The target is an MmcQ/YjbR family DNA-binding protein from Corynebacterium.

Target sequence: MMDGSGIYAVARQRAGEMLGSQAQRPFGPDWEVFKVCGKVFLLLTAVTGQEQMIVKADPEDGQALRQQYPFIVPGYHMNKKHWVSVYPHGELQQQLIEELVTDSYRLVVEKLPRAQRPIYPEVLR

Starting nanobody, numbered sequentially along the chain: QVQLQESGGGLVQAGGSLRLSCAASEHTFNSAVMGWFRQAPGKEREFVAAIRRFHGRAYYADSVKGRFTISRDNAKRTQYLQMSSLKPEDTAVYYCAAERRPEFGLSAEDYDYWGQGTQVTVSS

Structure prediction before any mutation:
Amino acid sequence: MMDGSGIYAVARQRAGEMLGSQAQRPFGPDWEVFKVCGKVFLLLTAVTGQEQMIVKADPEDGQALRQQYPFIVPGYHMNKKHWVSVYPHGELQQQLIEELVTDSYRLVVEKLPRAQRPIYPEVLR
Amino acid sequence: QVQLQESGGGLVQAGGSLRLSCAASEHTFNSAVMGWFRQAPGKEREFVAAIRRFHGRAYYADSVKGRFTISRDNAKRTQYLQMSSLKPEDTAVYYCAAERRPEFGLSAEDYDYWGQGTQVTVSS
Repeated sequence: MMDGSGIYAVARQRAGEMLGSQAQRPFGPDWEVFKVCGKVFLLLTAVTGQEQMIVKADPEDGQALRQQYPFIVPGYHMNKKHWVSVYPHGELQQQLIEELVTDSYRLVVEKLPRAQRPIYPEVLR
Repeated sequence: QVQLQESGGGLVQAGGSLRLSCAASEHTFNSAVMGWFRQAPGKEREFVAAIRRFHGRAYYADSVKGRFTISRDNAKRTQYLQMSSLKPEDTAVYYCAAERRPEFGLSAEDYDYWGQGTQVTVSS
């Protein structure tokens, strides 16, 4: 079972493990934002009334996730095609949070100029 | 104690098909990635295919794309490798493998759990 504080703890831990990741509050105290080379890959907030994490997802993967999981919805305050919001839920697992944070980070890094990208070994995308 | 167990290997003629199965413990089946590697005599273990747990995206080595299909059966805690259009070059011991955390590595060293292997022999 994953509550709101559990989402934040897992998401922060995983985001902190990503090379070049930095946490900021560029939109005031209600939003915690993680960036790589100035680009956002994770947002944490409760402004909708409950804790959520917001991550970038491949549009096709994001659509499949939203269809499969009732606690994954189009991204709040973000481009709905490319971002999803994840809410606390009894079926939300730690590994899913970690996977979503990792995927978001990699999607953002892929769009960086090659010279700016953090060095990672070859991985499954 | 056995985390992953392969079955379904055997002898088959070129052009034939086999389906490999990998039964997993509940803990190991819940890994971020499950996959298959193979090792021919005198060669290093090489990546064949992998499948991610949550949205089920599959990945294939170039040498097997279009011929092999990886899948999962959650009810049976089993992954499958459907092999078609088999070639003598596919002869190897096939290993089921799992990577617990979502690092999604391609190398054998990135995988935490391994089966014992099942022999696939493709005759001319």

Nothing here is measured in a lab: every structure and every outcome is a computer prediction.

## Design 1: changes in all three CDRs

With S31V, F54D, E103W and F104I, the design scores below the starting nanobody, which remains the incumbent. Originally, binder Phe54 packs against target Gln93, Gln95 and Leu96, and binder Glu103 forms a salt bridge with target Arg14. Binder Phe104 rests on target Glu99, Thr102 and Leu124, while Ser31 contributes little contact. Losing two aromatic rings and a charge pair could be costly, but the variant has no reliable pose to confirm this.

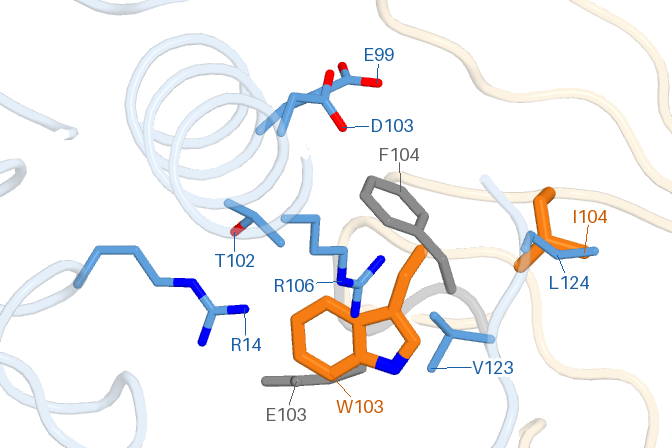
E103W and F104I are laid onto the earlier pose near target Arg14, Glu99 and Leu124, with old side chains gray, new ones orange and target residues blue. In every panel, a dashed line is a polar contact in that particular model; the description keeps to bonds found in a majority of the models.

## Design 2: CDR1 and CDR3

T28V, E103G and L106F together underperform the incumbent in silico. Binder Thr28 has no stable contact to lose. Glycine at 103 cannot keep the salt bridge to target Arg14, and phenylalanine adds bulk where binder Leu106 lies along target Glu122, Val123 and Leu124. The new pose is uncertain, and no one mutation can be blamed.

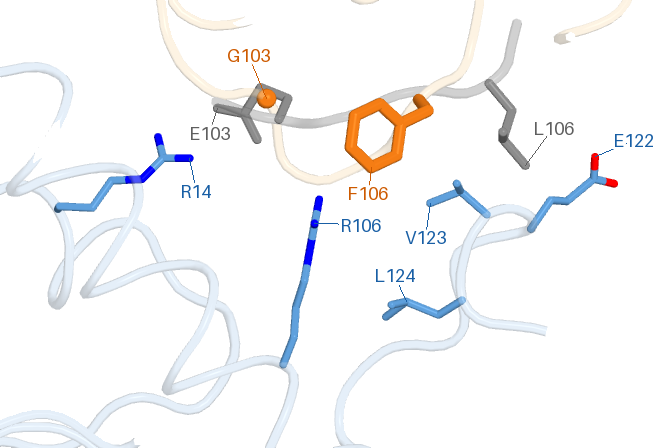
E103G and L106F are shown with target Arg14, Arg106 and Glu122 to Leu124.

## Design 3: position 52

R52H is predicted to impair binding. In CDR2, binder Arg52 forms salt bridges with Glu99 and Asp103 on a target helix. Histidine is shorter and mostly neutral, so it probably cannot serve this acidic pair, though the variant is not placed with confidence.

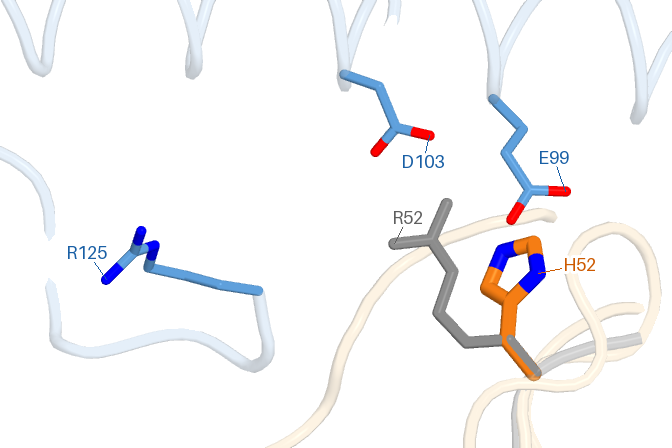
R52H is laid onto the earlier pose beside target Glu99, Asp103 and Arg125.

## Design 4: position 101

The R101H design scores below the incumbent. Binder Arg101, in CDR3, pairs with target Glu17 and Glu98 but also sits near the like charge of target Arg14. No dependable pose emerges for histidine; the result suggests that the salt bridges are worth more than relief from that repulsion.

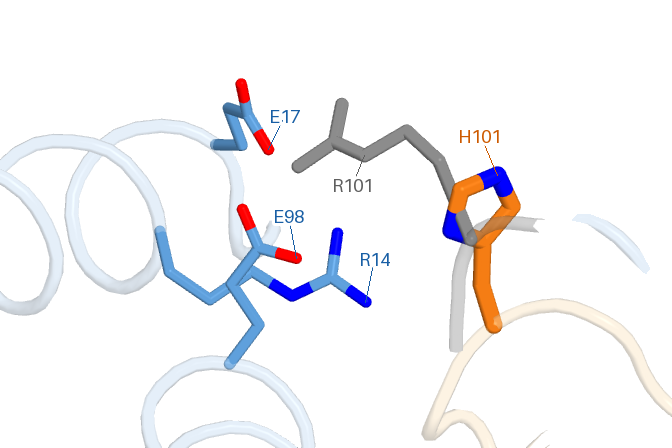
R101H is shown with target Arg14, Glu17 and Glu98.

## Design 5: position 56

G56N underperforms in silico. Binder Gly56, in CDR2, makes no lasting contact with the target, and the variant's placement is uncertain, so the contacts offer no explanation.

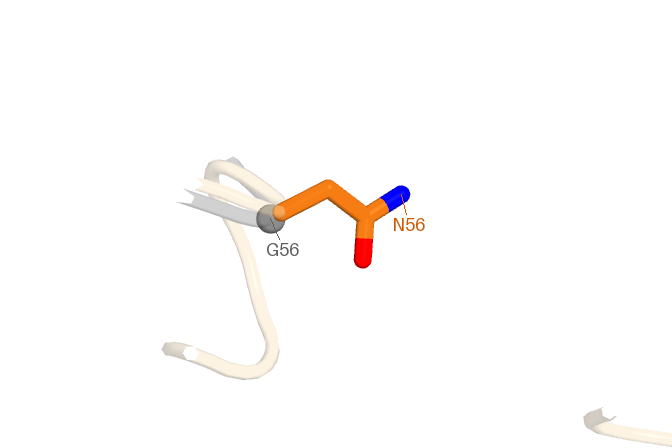
G56N is shown with no target residue close enough to be drawn.

## Design 6: CDR2 and CDR3

Combining H55I, P102L, F104S and D110Y is predicted to improve binding greatly, and all four enter the new incumbent. Binder Ile55 packs on target Asp61 as histidine did. Binder Leu102 keeps proline's contact with target Glu99, reaches Thr102 and adds a backbone hydrogen bond to Arg14.

Binder Ser104 gives up the ring's packing but preserves the backbone pairing with target Leu124, while touching Pro121 and hydrogen bonding to the backbone of Glu122. Binder Tyr110 also packs on target Pro121, where aspartate had no steady contact. Aromatic rings suit proline's flat face, and a closer fit to this C-terminal loop may explain the gain, although the credit is shared.

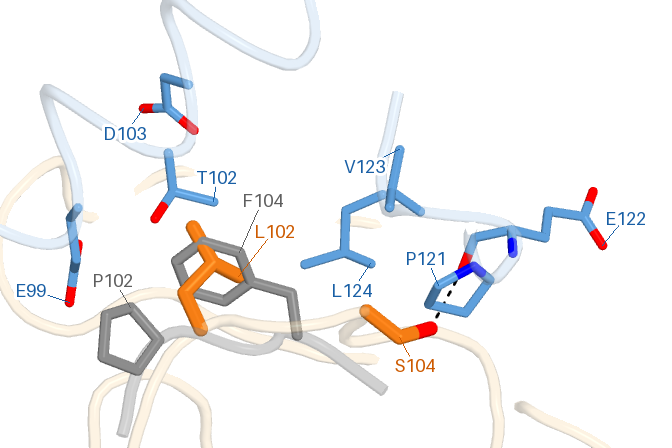
F104S and P102L are shown with target Glu99, Thr102 and Pro121 to Leu124.

## Design 7: position 32

A32S outperforms the incumbent in silico and is carried forward. In CDR1, binder Ala32 only packs against target Glu99, whereas serine both packs and hydrogen bonds to it. Binder Arg101 also gains packing on target Glu98. The hydroxyl likely helps by giving the carboxylate a partner with little added bulk.

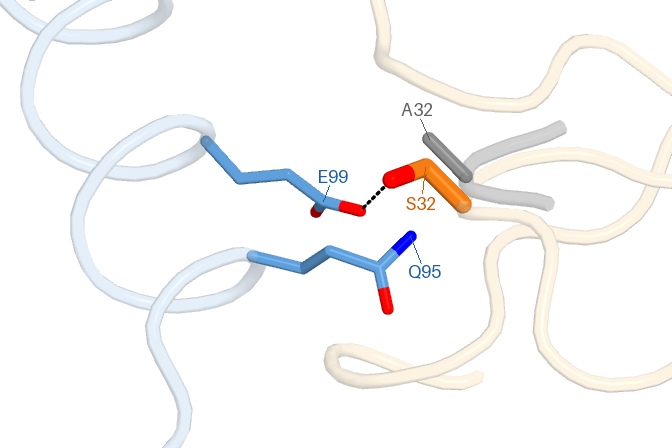
A32S is shown with target Gln95 and Glu99.

## Design 8: position 30

With N30T, the design scores below the incumbent. Asparagine and threonine at this CDR1 position make the same backbone hydrogen bond to target Gln95, and binder Val33 and Leu106 even gain packing on target Leu124. The contacts do not account for the decline.

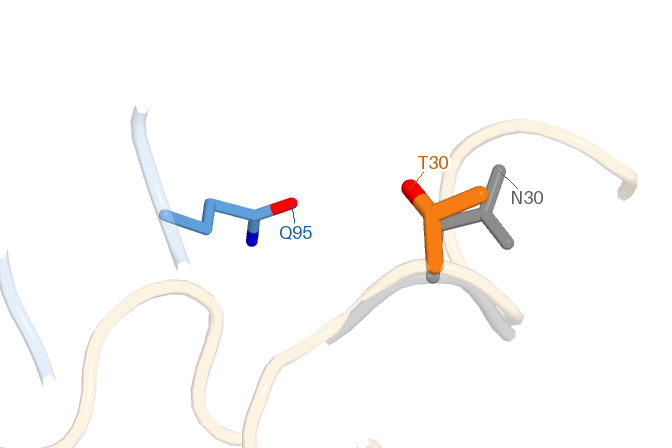
N30T is shown beside target Gln95.

## Design 9: positions 52, 57, 59 and 105

R52K, R57Y, Y59E and G105N are together predicted to impair binding severely. In the incumbent, binder Arg52 pairs with target Glu99 and Asp103, and binder Arg57 with target Asp61. Binder Tyr59 covers target Leu124 and Arg125, and binder Gly105 just grazes target Leu124. The variant lacks a trustworthy pose, but making CDR2 more negative and removing the ring at 59 plausibly suits this largely acidic surface poorly.

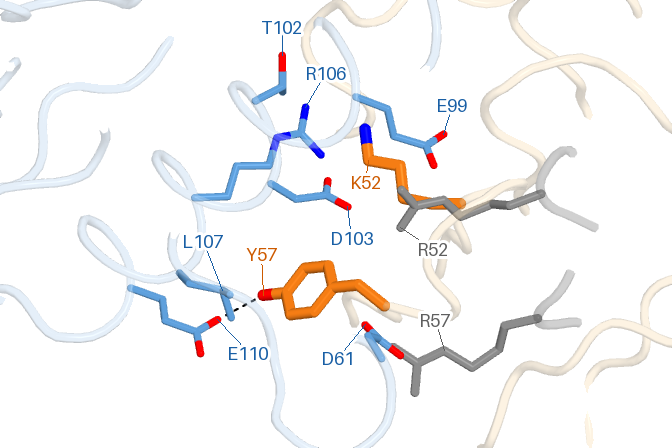
R52K and R57Y are shown with target residues including Asp61, Glu99 and Asp103.

## Design 10: positions 32, 55, 104 and 106

The design carrying S32I, I55Y, S104G and L106I scores far below the incumbent. Binder Tyr55 extends isoleucine's packing on target Asp61 and Leu65 to Glu99, Leu100 and Asp103, and hydrogen bonds to the last of these. However, binder Ile32 cannot hydrogen bond to target Glu99, Gly104 loses serine's bonds to the target's C-terminal loop, and Ile106 no longer packs on target Val123. Backbone bonds to target Gln95 also disappear. These scattered losses seem to outweigh one residue's richer contacts.

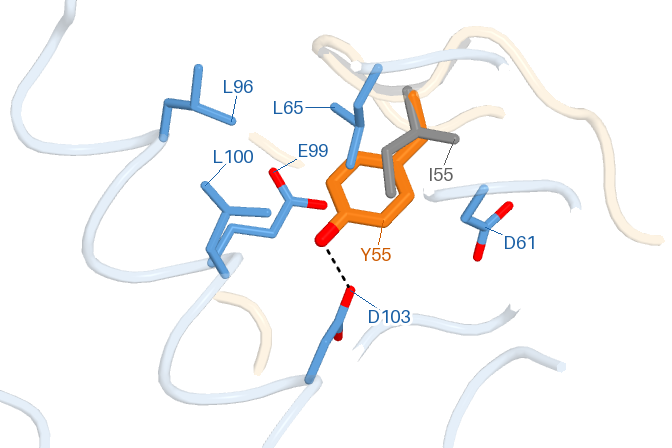
I55Y is shown with target Asp61, Leu65, Leu96, Glu99, Leu100 and Asp103.

## Design 11: position 102

L102N underperforms the incumbent in silico. Binder Leu102 packs on target Glu99, while asparagine does not, and the backbone hydrogen bond moves from target Arg14 to Arg106. Binder Arg101 also stops packing on target Glu98. A nonpolar side chain probably fits better here, since even glutamate offers a hydrocarbon stem to lean on.

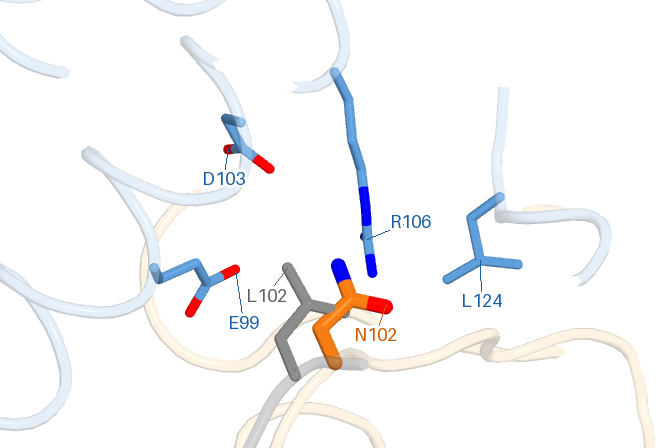
L102N is shown with target Glu99, Asp103, Arg106 and Leu124.

## Design 12: positions 53, 103 and 104

R53W, E103Q and S104F put the design far below the incumbent's score. Binder Trp53 finds no steady contact to replace arginine's hydrogen bonds with target Gln93 and Gln95. Binder Gln103 loses both the salt bridge to target Arg14 and the backbone bond to Arg106. Binder Phe104 regains its original packing but lacks serine's hydrogen bonds, and binder Ser32 releases target Glu99. The collective loss of polar contacts is a likely cause.

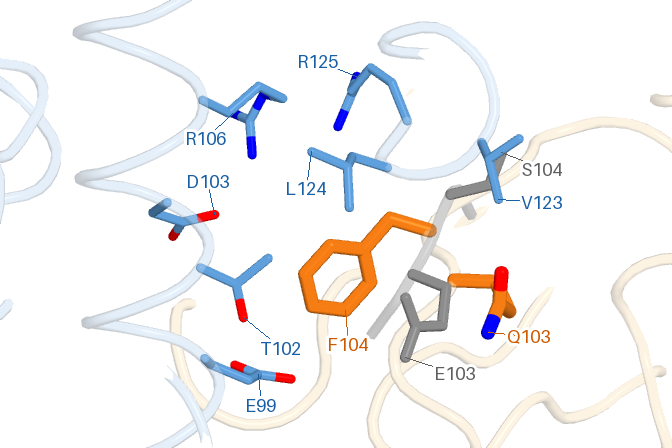
S104F and E103Q are shown with target residues including Glu99, Thr102, Arg106 and Leu124.

## Design 13: positions 56, 103 and 107

With G56N, E103G and S107R, the design scores about level with the incumbent, which stays. The pose shifts: binder Asn56 now packs on target Gln68 and makes a backbone hydrogen bond to it, and the backbone of binder Phe54 bonds to target Gln68 and Tyr69. Binder Gly103 loses the salt bridge to target Arg14 but keeps the backbone bond to Arg106.

Where binder Ser107 only brushed target Glu122, arginine approaches the like charge of target Arg117. Binder Phe47 and Ala50 also lose their packing on target Leu124, so gains and losses may cancel.

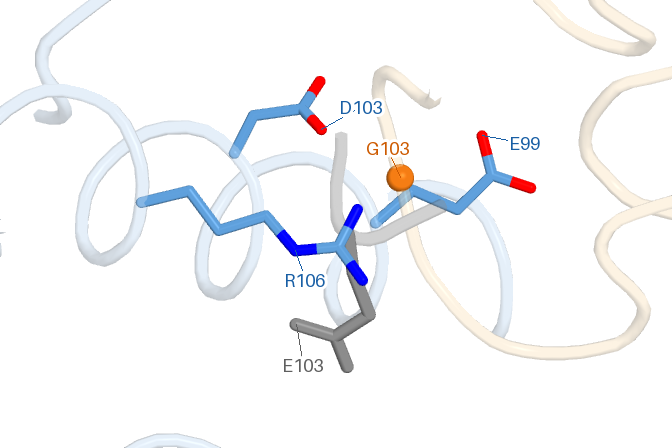
E103G is shown near target Glu99, Asp103 and Arg106, with the old binder laid onto the new pose.

## Design 14: positions 32, 52 and 57

S32A, R52K and R57Y are predicted to impair binding sharply. Binder Ala32 forfeits the hydrogen bond to target Glu99, undoing an earlier gain. Binder Lys52 keeps the salt bridge to target Asp103 and bonds to the backbone of Arg125, but no longer pairs with Glu99. Binder Tyr57 merely packs on target Asp61, where arginine formed a salt bridge. Despite new contacts from binder Phe54 and Ile55 to target Glu99, the acidic residues appear less well satisfied overall.

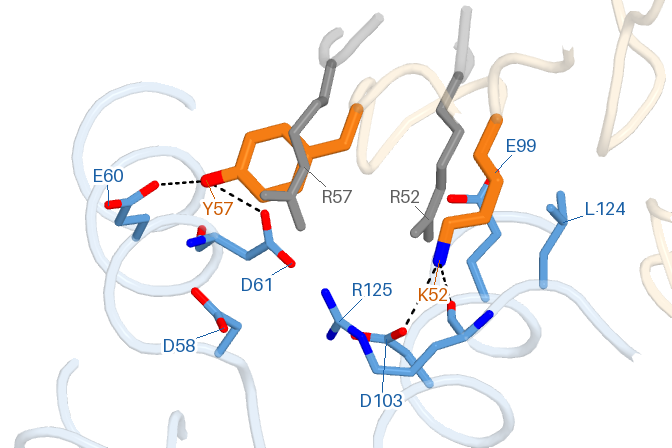
R52K and R57Y are shown with target residues including Asp61, Glu99, Asp103 and Arg125.

## Design 15: positions 32, 59, 104 and 110

The combination of S32R, Y59F, S104L and Y110I underperforms by a wide margin in silico. Each mutation removes a hydroxyl group. Binder Ser32 and Ser104 use theirs to bond to target Glu99 and the backbone of Glu122, respectively, while binder Tyr59 packs on target Leu124 and Arg125, and Tyr110 on Pro121. Larger side chains may crowd the serine sites, but without a reliable pose that remains a guess.

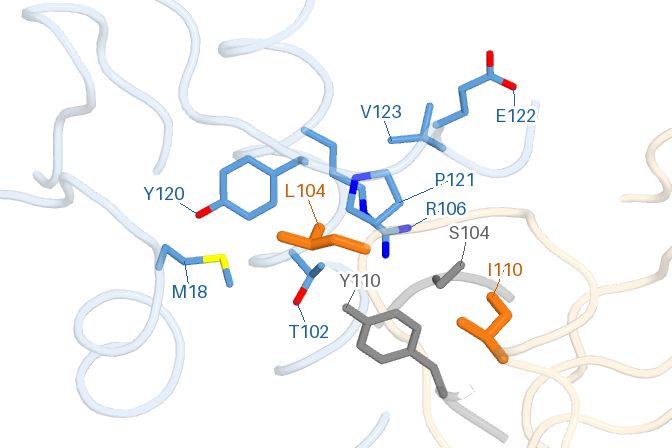
S104L and Y110I are shown with target residues including Thr102, Arg106, Pro121 and Glu122.

## Design 16: positions 56, 100 and 103

G56N, R100E and E103G score far above the incumbent and are all carried forward. As in design 13, binder Asn56 engages target Gln68, the backbone of binder Phe54 bonds to target Gln68 and Tyr69, and binder Gly103 retains its backbone bond to target Arg106. Binder Arg57 adds packing on target Glu60. Binder Glu100 hardly touches target Gln95, losing arginine's backbone bond, and binder Asn30 and Arg53 lose their bonds in that region too.

The binder appears to trade bonds around target Gln95 for bonds around Gln68. Design 13 differs only at binder positions 100 and 107, so Glu100, the absence of Arg107, or both must matter. Context counts as well: G56N alone scored below the starting nanobody.

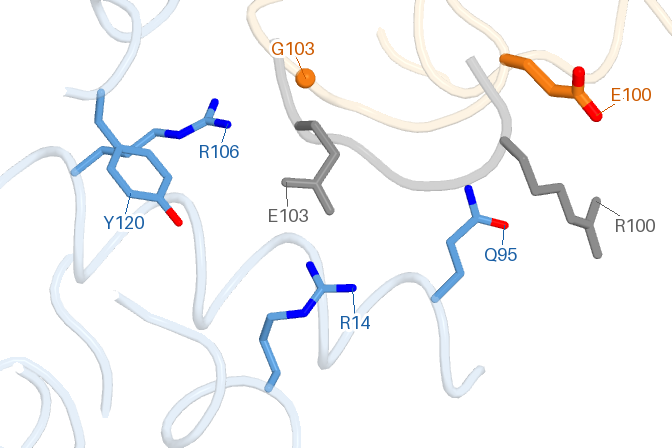
E103G and R100E are shown with target Arg14, Gln95, Arg106 and Tyr120.

## Design 17: three CDR3 positions

G103Y, L106F and Y110D are predicted to impair binding. Binder Tyr103 packs on target Met18 but loses glycine's backbone bond to Arg106. Binder Phe106 drops leucine's packing on target Glu122 and Leu124, and binder Asp110 drops tyrosine's on target Pro121. CDR3 seems to loosen its hold on the C-terminal loop, although binder Glu109 gains contact with target Arg125.

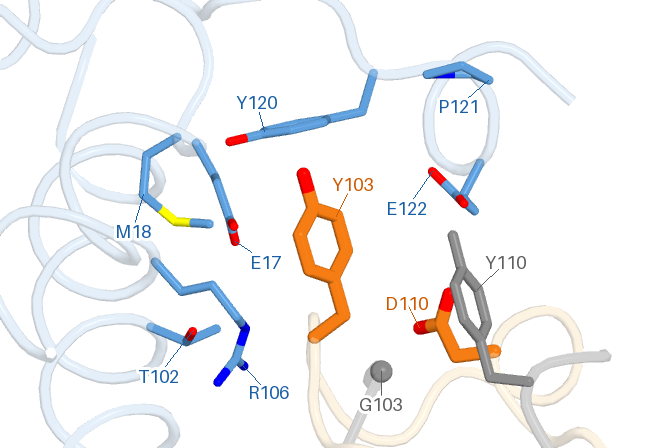
G103Y and Y110D are shown with target residues including Met18, Arg106 and Pro121.

## Design 18: proline at position 56

The N56P design scores below the incumbent. Binder Pro56 packs on target Ala64 and Gln68, but asparagine's backbone hydrogen bond to Gln68 disappears, as does the one from binder Phe54. Proline has no backbone NH and restricts the chain's shape, either of which could disturb this network.

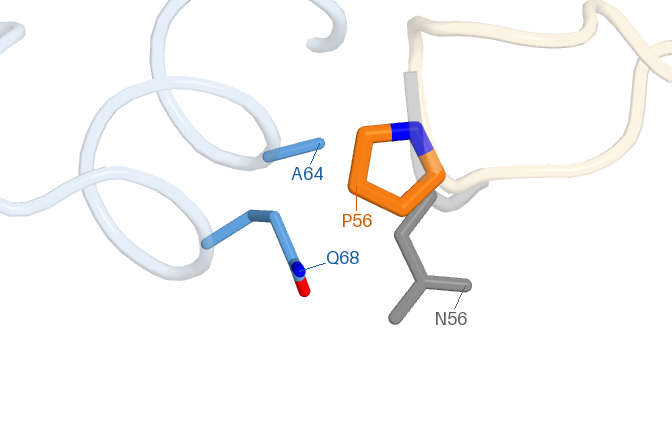
N56P is shown with target Ala64 and Gln68.

## The resulting nanobody

Design 16 is the best overall, scoring far above the start with a confidently predicted interface. It carries A32S, H55I, G56N, R100E, P102L, E103G, F104S and D110Y.

Final sequence: QVQLQESGGGLVQAGGSLRLSCAASEHTFNSSVMGWFRQAPGKEREFVAAIRRFINRAYYADSVKGRFTISRDNAKRTQYLQMSSLKPEDTAVYYCAAEERLGSGLSAEYYDYWGQGTQVTVSS

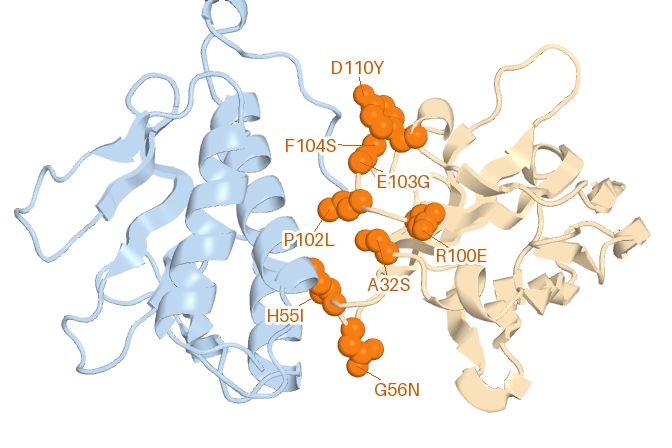
The final complex shows the target in pale blue and the binder in pale orange, with side chains that differ from the start as orange spheres.

## What this target wants

The predictions favor arginines facing the target's acidic groups: binder Arg52 against Glu99 and Asp103, Arg57 against Asp58, Glu60 and Asp61, and Arg101 against Glu98. Target Glu99 also suits a small hydrogen bond donor at binder position 32 and a nonpolar side chain at 102. In CDR2, binder Phe54 and Ile55 supply packing, while backbone bonds from Phe54 and Asn56 hold the region around target Gln68.

Along the target's C-terminal loop, the favored binder places Phe47, Tyr59 and Leu106 on target Leu124, and Ser104 and Tyr110 on target Pro121. Gly103 and Glu100 are supported only in combination with Asn56.

The single mutations argue against histidine at binder positions 52 and 101, threonine at 30, asparagine at 102 and proline at 56. More tentatively, since they come only in groups, the predictions disfavor enlarging Ser32 or Ser104, putting phenylalanine at 106, and replacing Arg57 with tyrosine.